# Substitutions in a minibinder against a DUF2958 protein

The site on this DUF2958 domain-containing protein from Sphingomonadaceae posed a problem of mixed chemistry. Aliphatic and aromatic side chains lay among acidic and other polar groups, so a binder had to cover greasy surface without stranding charges away from water. All structures and changes in binding described here were computed, and none was measured.

Target sequence: MEWTSLIRPQQLQQLIINHETQQPLKGTRREIDFQPVVALHIPDTYCLWLLSEVDNEGMAFGLCQIQVAEIGSVWLPEVADLDLNGVRVTEDETFRAQRTLSEYAALAKRNGGLLLL

Starting binder, 93 residues: GPKMVKKKKELDDNSWEYVEEPEYPKEYWKKITRKAMKLIKLLAKELGEEIATQKRELAKIMKELNKEKPGLYIEDAEEYVRLVKERYEELLQ

Backbone model:
């Protein structure tokens, strides 16, 4: 499956814009704590990815929760290829960010994870 | 040249140091993602889709296990899932 199919086109464009904005700021005081743009999940499970940036190859940045929520990068082509007997990672199109990525990470640590329902 | 970032390395509660290191390469994150997908496959195989509907109880077990054995879930996913399954089965009895 093509990884760009995981994400609606408008949200994908915003992720790329965020990546380009962040690149010159990484490692400086001007680094931006973006709100996540999209949520990917395996439906009806705890597996969640909140993404704020992606480059043009599919290296995304955000919060990854399989059991623990951790900030880091994720290779979306591998995510797009995941197939659990027909169950795949999909976008939760109802997601609307209410916090920055760092605030979501702090919330996850405090609560033992995120439930975005 | 490669972009350097400062990373705080904690030694103890009273001291720390900044070191500069390159950003992790894409190959590192590709490897981490592949390990994460392996973990998800093992969880699905060993615990089934039925267990996914009881995700709050599994989250409690995983939270405890991650405190006891930090990093096991990514470094040895088979052992991690074995322990999660063992504790979950004990809970159901």
């Amino acid at each position: 499956m093509e990884w760009t199919s995981l994400i609606r086109p408008q949200q994908l464009q915003q992720l790329i814009i965020n990546h380009e904005t962040q690149q010159p700021l990484k490692g400086t005081r001007r680094e931006i704590d973006f709100q996540p743009v999209v949520a990917l999940h395996i439906p009806d499970t705890y597996c969640l990815w909140l993404l704020s940036e992606v480059d043009n190859e599919g290296m995304a940045f955000g919060l990854c929760q399989i059991q623990v929520a951790e900030i880091g990068s994720v290779w979306l082509p591998e995510v797009a290829d995941l197939d659990l007997n027909g169950v795949r990672v999909t976008e939760d199109e109802t997601f609307r960010a209410q916090r920055t990525l760092s605030e979501y990470a702090a919330l996850a640590k405090r609560n033992g994870g995120l439930l975005l329902l | 040249g490669p972009k350097m970032v400062k990373k705080k390395k904690e030694l103890d509660d009273n001291s720390w140091e900044y070191v500069e290191e390159p950003e992790y390469p894409k190959e590192y994150w590709k490897k981490i993602t592949r390990k994460a997908m392996k973990l998800i496959k093992l969880l699905a195989k060993e615990l089934g889709e039925e267990i996914a509907t009881q995700k709050r109880e599994l989250a409690k077990i995983m939270k405890e296990l991650n405190k006891e054995k930090p990093g096991l879930y990514i470094e040895d996913a088979e052992e991690y899932v074995r322990l999660v399954k063992e504790r979950y089965e004990e809970l159901l009895q």

At the start, the binder's first helix ran from target D55 and E57, past W75 and E78, to a hydrophobic patch around target I66, L82 and L84. Its second helix lay against target Y46 and Q67. Each mutant was made from, and compared with, the best design so far, called the template.

1. R34D was predicted to be strongly deleterious. In the first helix, R34 had rested against target E78, whereas the mutant could not be placed on the target with confidence. Putting a carboxylate beside that glutamate probably turned attraction into repulsion. The template kept its arginine.

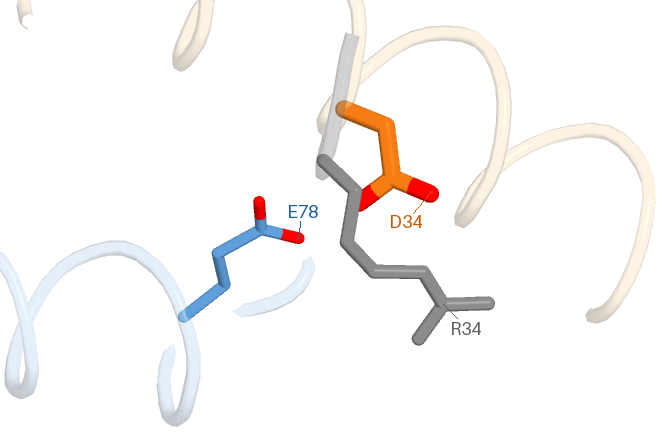
R34D beside target E78, with the old side chain gray, the new one orange and target residues blue. In every panel, a dashed line is a polar contact in that particular model; a bond that most other predictions lack is treated as absent in the text.

2. With I51M, computed binding went up sharply. I51, in the first helix, had made no steady contact, but methionine reached target T45. Its longer, unbranched side chain plausibly spanned a gap that isoleucine could not. This mutant became the template.

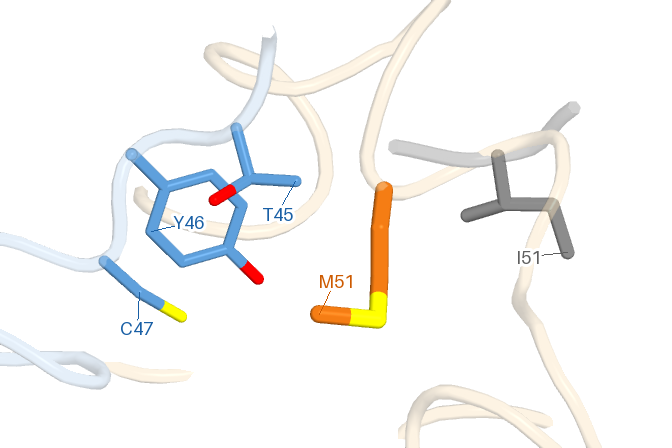
I51M near target T45, Y46 and C47, with the old binder overlaid on the new pose.

3. I40V was predicted to be neutral. I40 had extended from the first helix to target I42, C47, W49, I66, L82 and L84, of which valine retained only I66 and L84. Binder M37 now touched target W49, perhaps compensating for the missing methyl group. Isoleucine was retained.

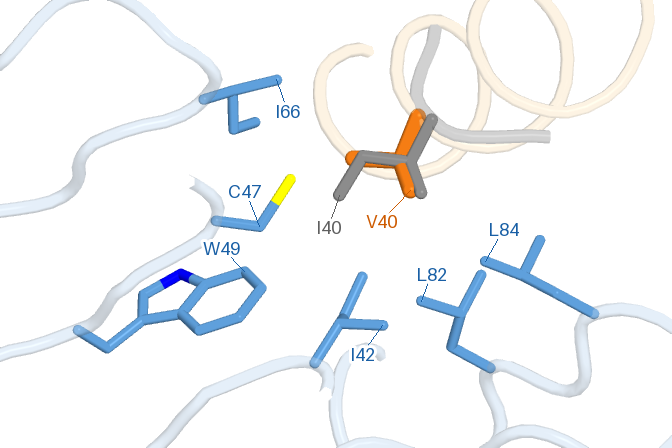
I40V among target I42, C47, W49, I66, L82 and L84.

4. Y73Q with Y80Q sent computed binding far down. The loop residue Y73 had touched target Q67 and hydrogen-bonded to target E70, while Y80, in the third helix, grazed the same Q67. Neither glutamine held a contact, and the binder shifted on the target. The rings may have helped seat it, though their roles were not separated. Both tyrosines stayed.

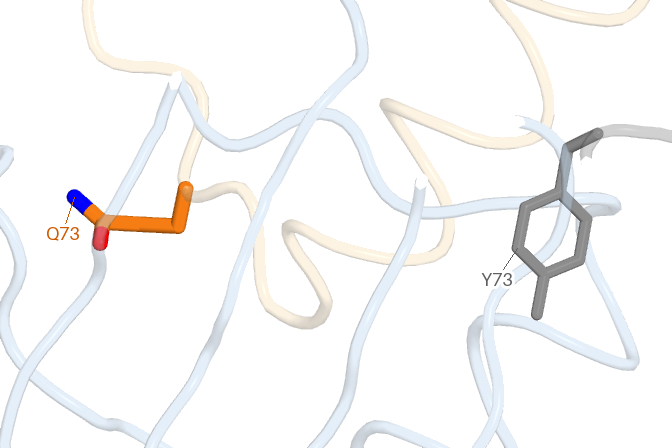
Y73Q, with the old binder overlaid on the new pose and no target residue near enough to draw.

5. K6L, E10I and A59L together were predicted to be beneficial. None of the old residues had a steady partner. In the first strand, L6 now lay against target T28 and shared a backbone hydrogen bond with target G27, I10 covered target A105 and A106, and the unchanged K8 formed a salt bridge with target D33. In the second helix, L59 met target Y46 and Q65. The added nonpolar surface apparently widened the interface, and all three substitutions entered the template with the credit shared.

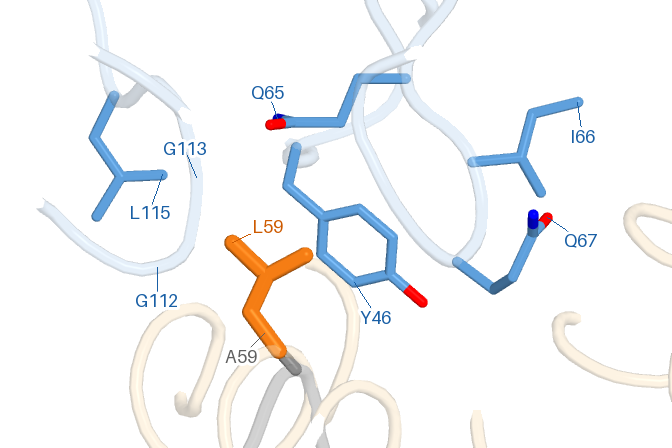
A59L with nearby target residues including Y46, Q65 and L115.

6. Computed binding went down with L6H and M51A. Histidine only brushed target G27, losing leucine's backbone hydrogen bond and its contact with target T28. Alanine gave up methionine's hold on target T45 and Y46, consistent with a need for reach at position 51, although either substitution could have contributed. Neither was kept.

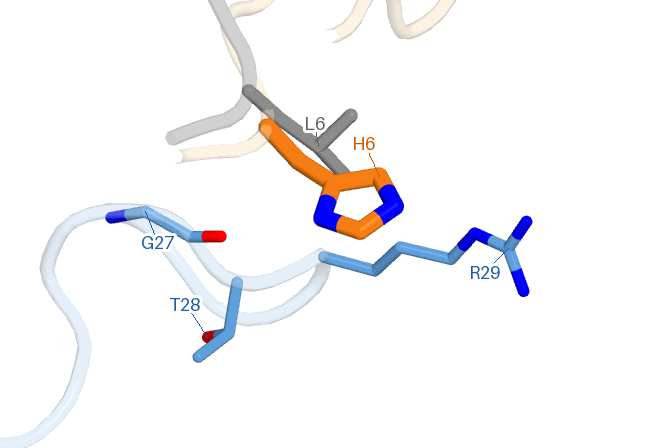
L6H beside target G27, T28 and R29.

7. The combination of R56L, L58A and Y73F was predicted to be highly deleterious. In the second helix, R56 lost a hydrogen bond to the target N111 backbone and contact with target L115, while L58A withdrew from target Y46. F73 still touched target Q67 and added V68. The contacts thus pointed toward the helix substitutions without proving them responsible, and the template stood.

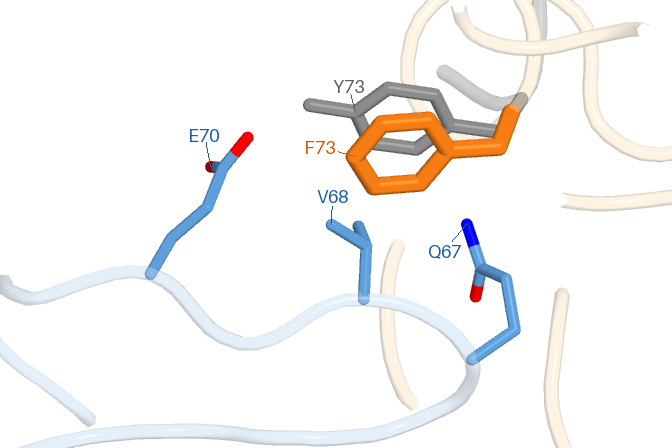
Y73F near target Q67, V68 and E70.

8. N14G with Y18W raised computed binding. Both lay in the second strand. N14 had rested on target A106, whereas glycine only skimmed A106 and R110, and tryptophan replaced tyrosine against target R29. Binder I10 gained target K109, perhaps because the strands settled differently, but these small changes did not clearly explain the gain. Both substitutions were carried forward.

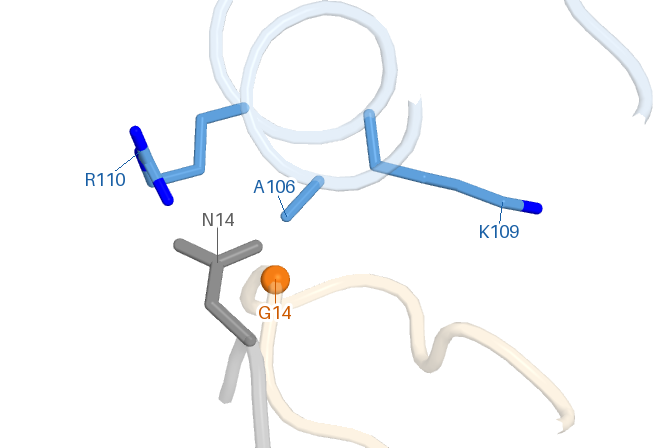
N14G beside target A106, K109 and R110.

9. G14W, W29Y and L59V lowered computed binding steeply. W14 gained target E103, A106 and L107, but Y29, in the first helix, lost tryptophan's contact with target G72. V59 kept target Y46 while trading Q65 for G112. The smaller side chains may have loosened the helices' fit, or the bulky W14 may have displaced the strands. None was adopted.

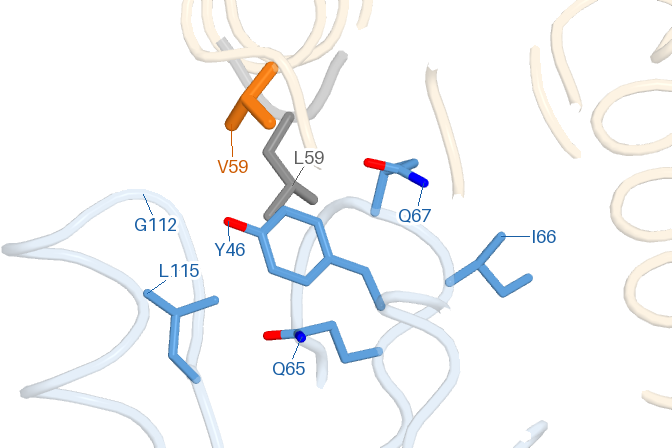
L59V among target residues including Y46, Q65 and G112.

10. K55Q with Y73K was predicted to be deleterious. In the second helix, glutamine preserved all of lysine's contacts, including a hydrogen bond to the target D44 backbone. K73 still touched target Q67 but lost tyrosine's hydrogen bond to target E70, despite its complementary charge. That made position 73 the likelier cause, though binder M51 also left target T45. The template was unchanged.

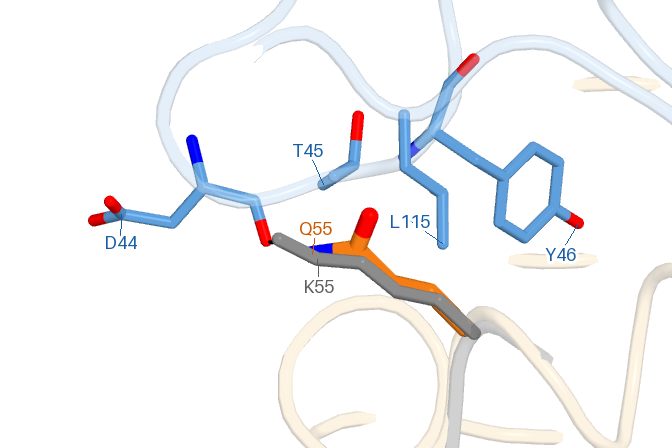
K55Q beside target D44, T45, Y46 and L115.

11. For K26I, K30Y and K41L, computed binding dropped greatly. Along the first helix, K26 had formed salt bridges with target D55 and E57, K30 had lain on target W75, and K41 on target L82. No reliable pose emerged for the mutant. Removing three positive charges near an acidic surface probably weakened electrostatic attraction, and the lysines remained.

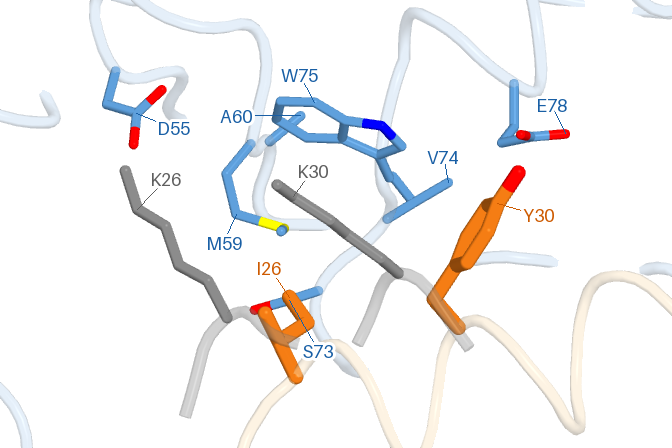
K26I and K30Y near target residues including D55, M59 and W75, with the mutant overlaid on the earlier pose.

12. I10Q with L59V was predicted to be severely deleterious. Glutamine abandoned isoleucine's contacts with target A105, A106 and K109, and valine again fell short of target Q65. Binder L6 also lost its hold on target G27, T28 and R29, suggesting that a nonpolar residue at position 10 helped anchor the whole strand. The template kept I10 and L59.

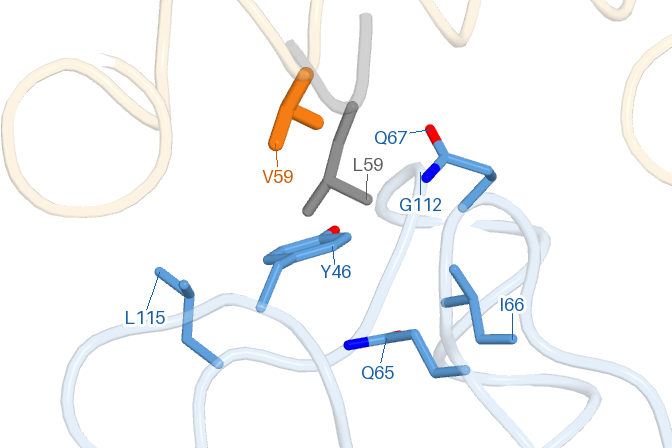
L59V with surrounding target residues including Y46, Q65 and L115.

13. W29F, L59H and N66H brought a large fall in computed binding. F29 lost target G72, and H59 exchanged contact with target Q65 for a hydrogen bond to the target G112 backbone. H66, in the second helix, leaned on target V68, which asparagine had only grazed, while binder M51 left target T45 and Y46. The new contacts seemingly could not repay the lost packing, and the mutant was set aside.

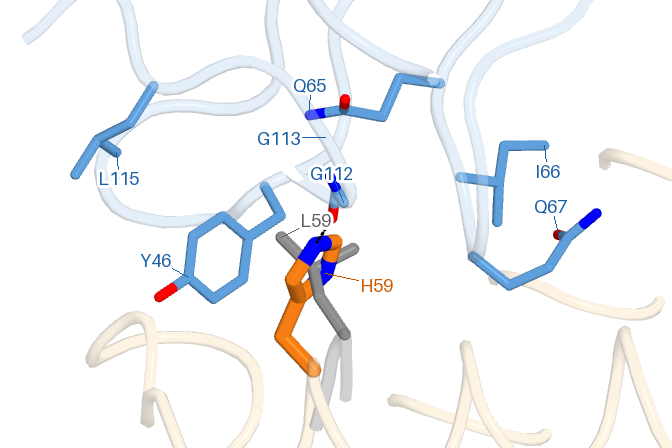
L59H among target residues including Y46, Q65 and G112.

14. W18Y with M62N left computed binding about level. Tyrosine lay on target R29 as tryptophan had. In the second helix, M62 had packed against target Y46 and Q67, and asparagine hydrogen-bonded to the former and to the backbone of the latter. Polar bonds may have replaced nonpolar contact at little cost. The template did not change.

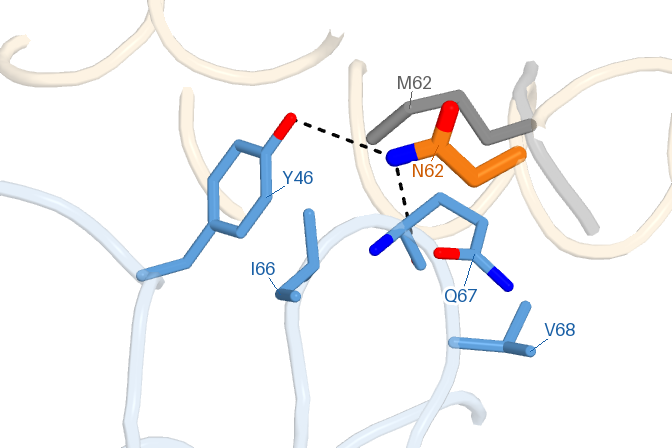
M62N beside target Y46, I66, Q67 and V68.

15. D13I, K30R and A36V were predicted to be neutral overall. The loop residue I13 settled on target A106 and R110, where aspartate had hardly touched. In the first helix, R30 kept lysine's contact with target W75, and V36 met target I66 more fully than alanine. Losses elsewhere, including binder W29 against target G72, may have offset these gains. None was carried forward.

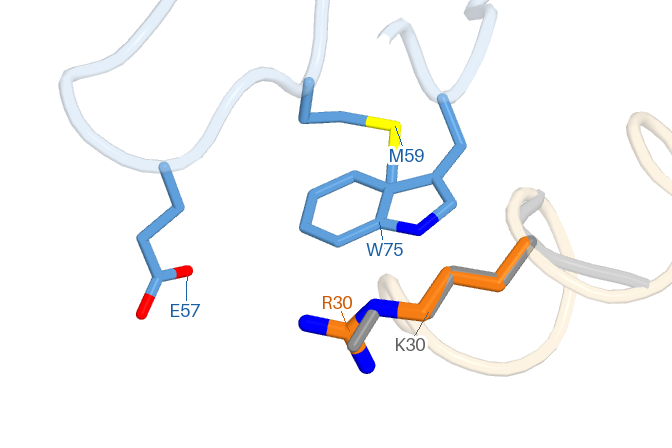
K30R near target E57, M59 and W75.

16. Computed binding went down heavily with D12I, K41M and L43A. The loop residue D12 lost its salt bridge to target K109. In the first helix, M41 kept target L82 and added L84, while A43 lost leucine's light touch on target Y46 and I66. Binder M51 also left target T45 and Y46, so L43 may have braced its neighbors, although the lost charge pair could equally have mattered. The template was retained.

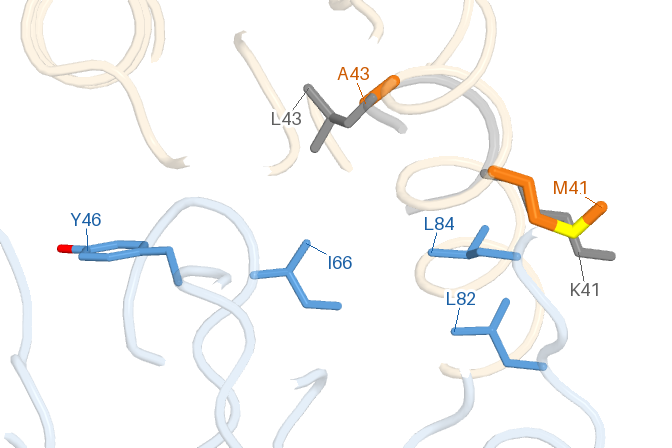
K41M and L43A with target Y46, I66, L82 and L84.

17. W18D was predicted to be deleterious. Tryptophan had lain against target R29, and aspartate formed a salt bridge with it instead. An aromatic face probably suited this arginine better, since a charge pair must repay the cost of shedding water. W18 stayed.

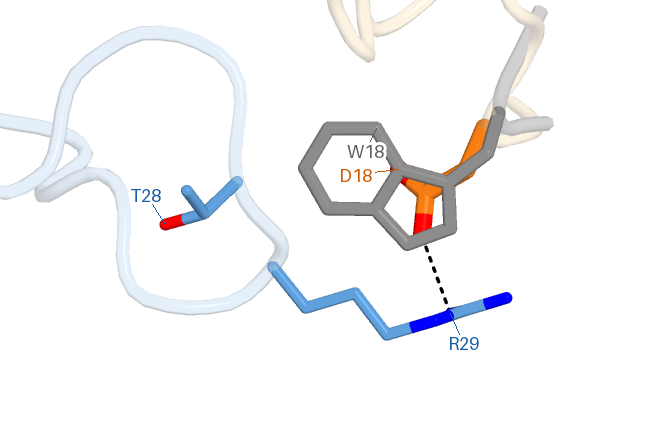
W18D beside target T28 and R29.

The best design overall was mutant 8, which carried K6L, E10I, N14G, Y18W, I51M and A59L. Its predicted binding was far better than that of the start, and its interface was modelled with confidence.

Final binder: GPKMVLKKKILDDGSWEWVEEPEYPKEYWKKITRKAMKLIKLLAKELGEEMATQKRELLKIMKELNKEKPGLYIEDAEEYVRLVKERYEELLQ

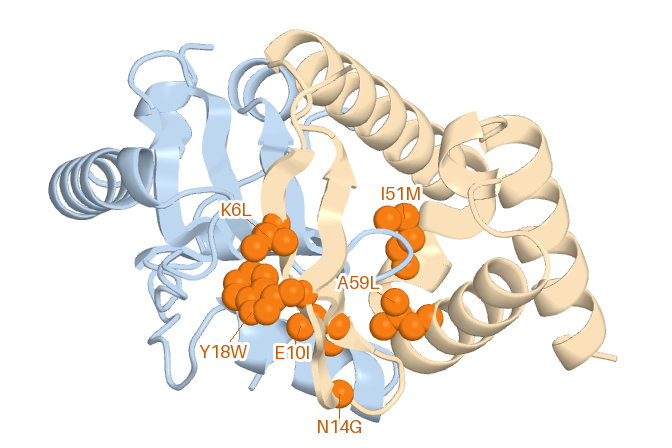
The final complex, with the target pale blue, the binder pale orange and side chains that differ from the start as orange spheres.

Along the binder's first helix, the predictions favored positive charge facing acidic groups, most clearly R34 at target E78 and probably K26 at target D55 and E57. W29 covered target M59, G72 and S73, while M37 and I40 occupied the hydrophobic patch, with valine tolerated at 40. Around target T45 and Y46, the better designs had long nonpolar side chains, above all M51, accompanied by L58 and L59. They also retained Y73 beside target Q67 and E70.

In the binder's strands and their connecting loop, the predictions favored nonpolar L6 and I10, acidic D12 near target K109, and an aromatic ring at 18 against target R29. They disfavored aspartate at 18 or 34. With less certainty, because the substitutions came in groups, they also argued against stripping the first helix of lysines, shrinking residues 29, 51, 58 or 59, and putting polar side chains at 6 or 10.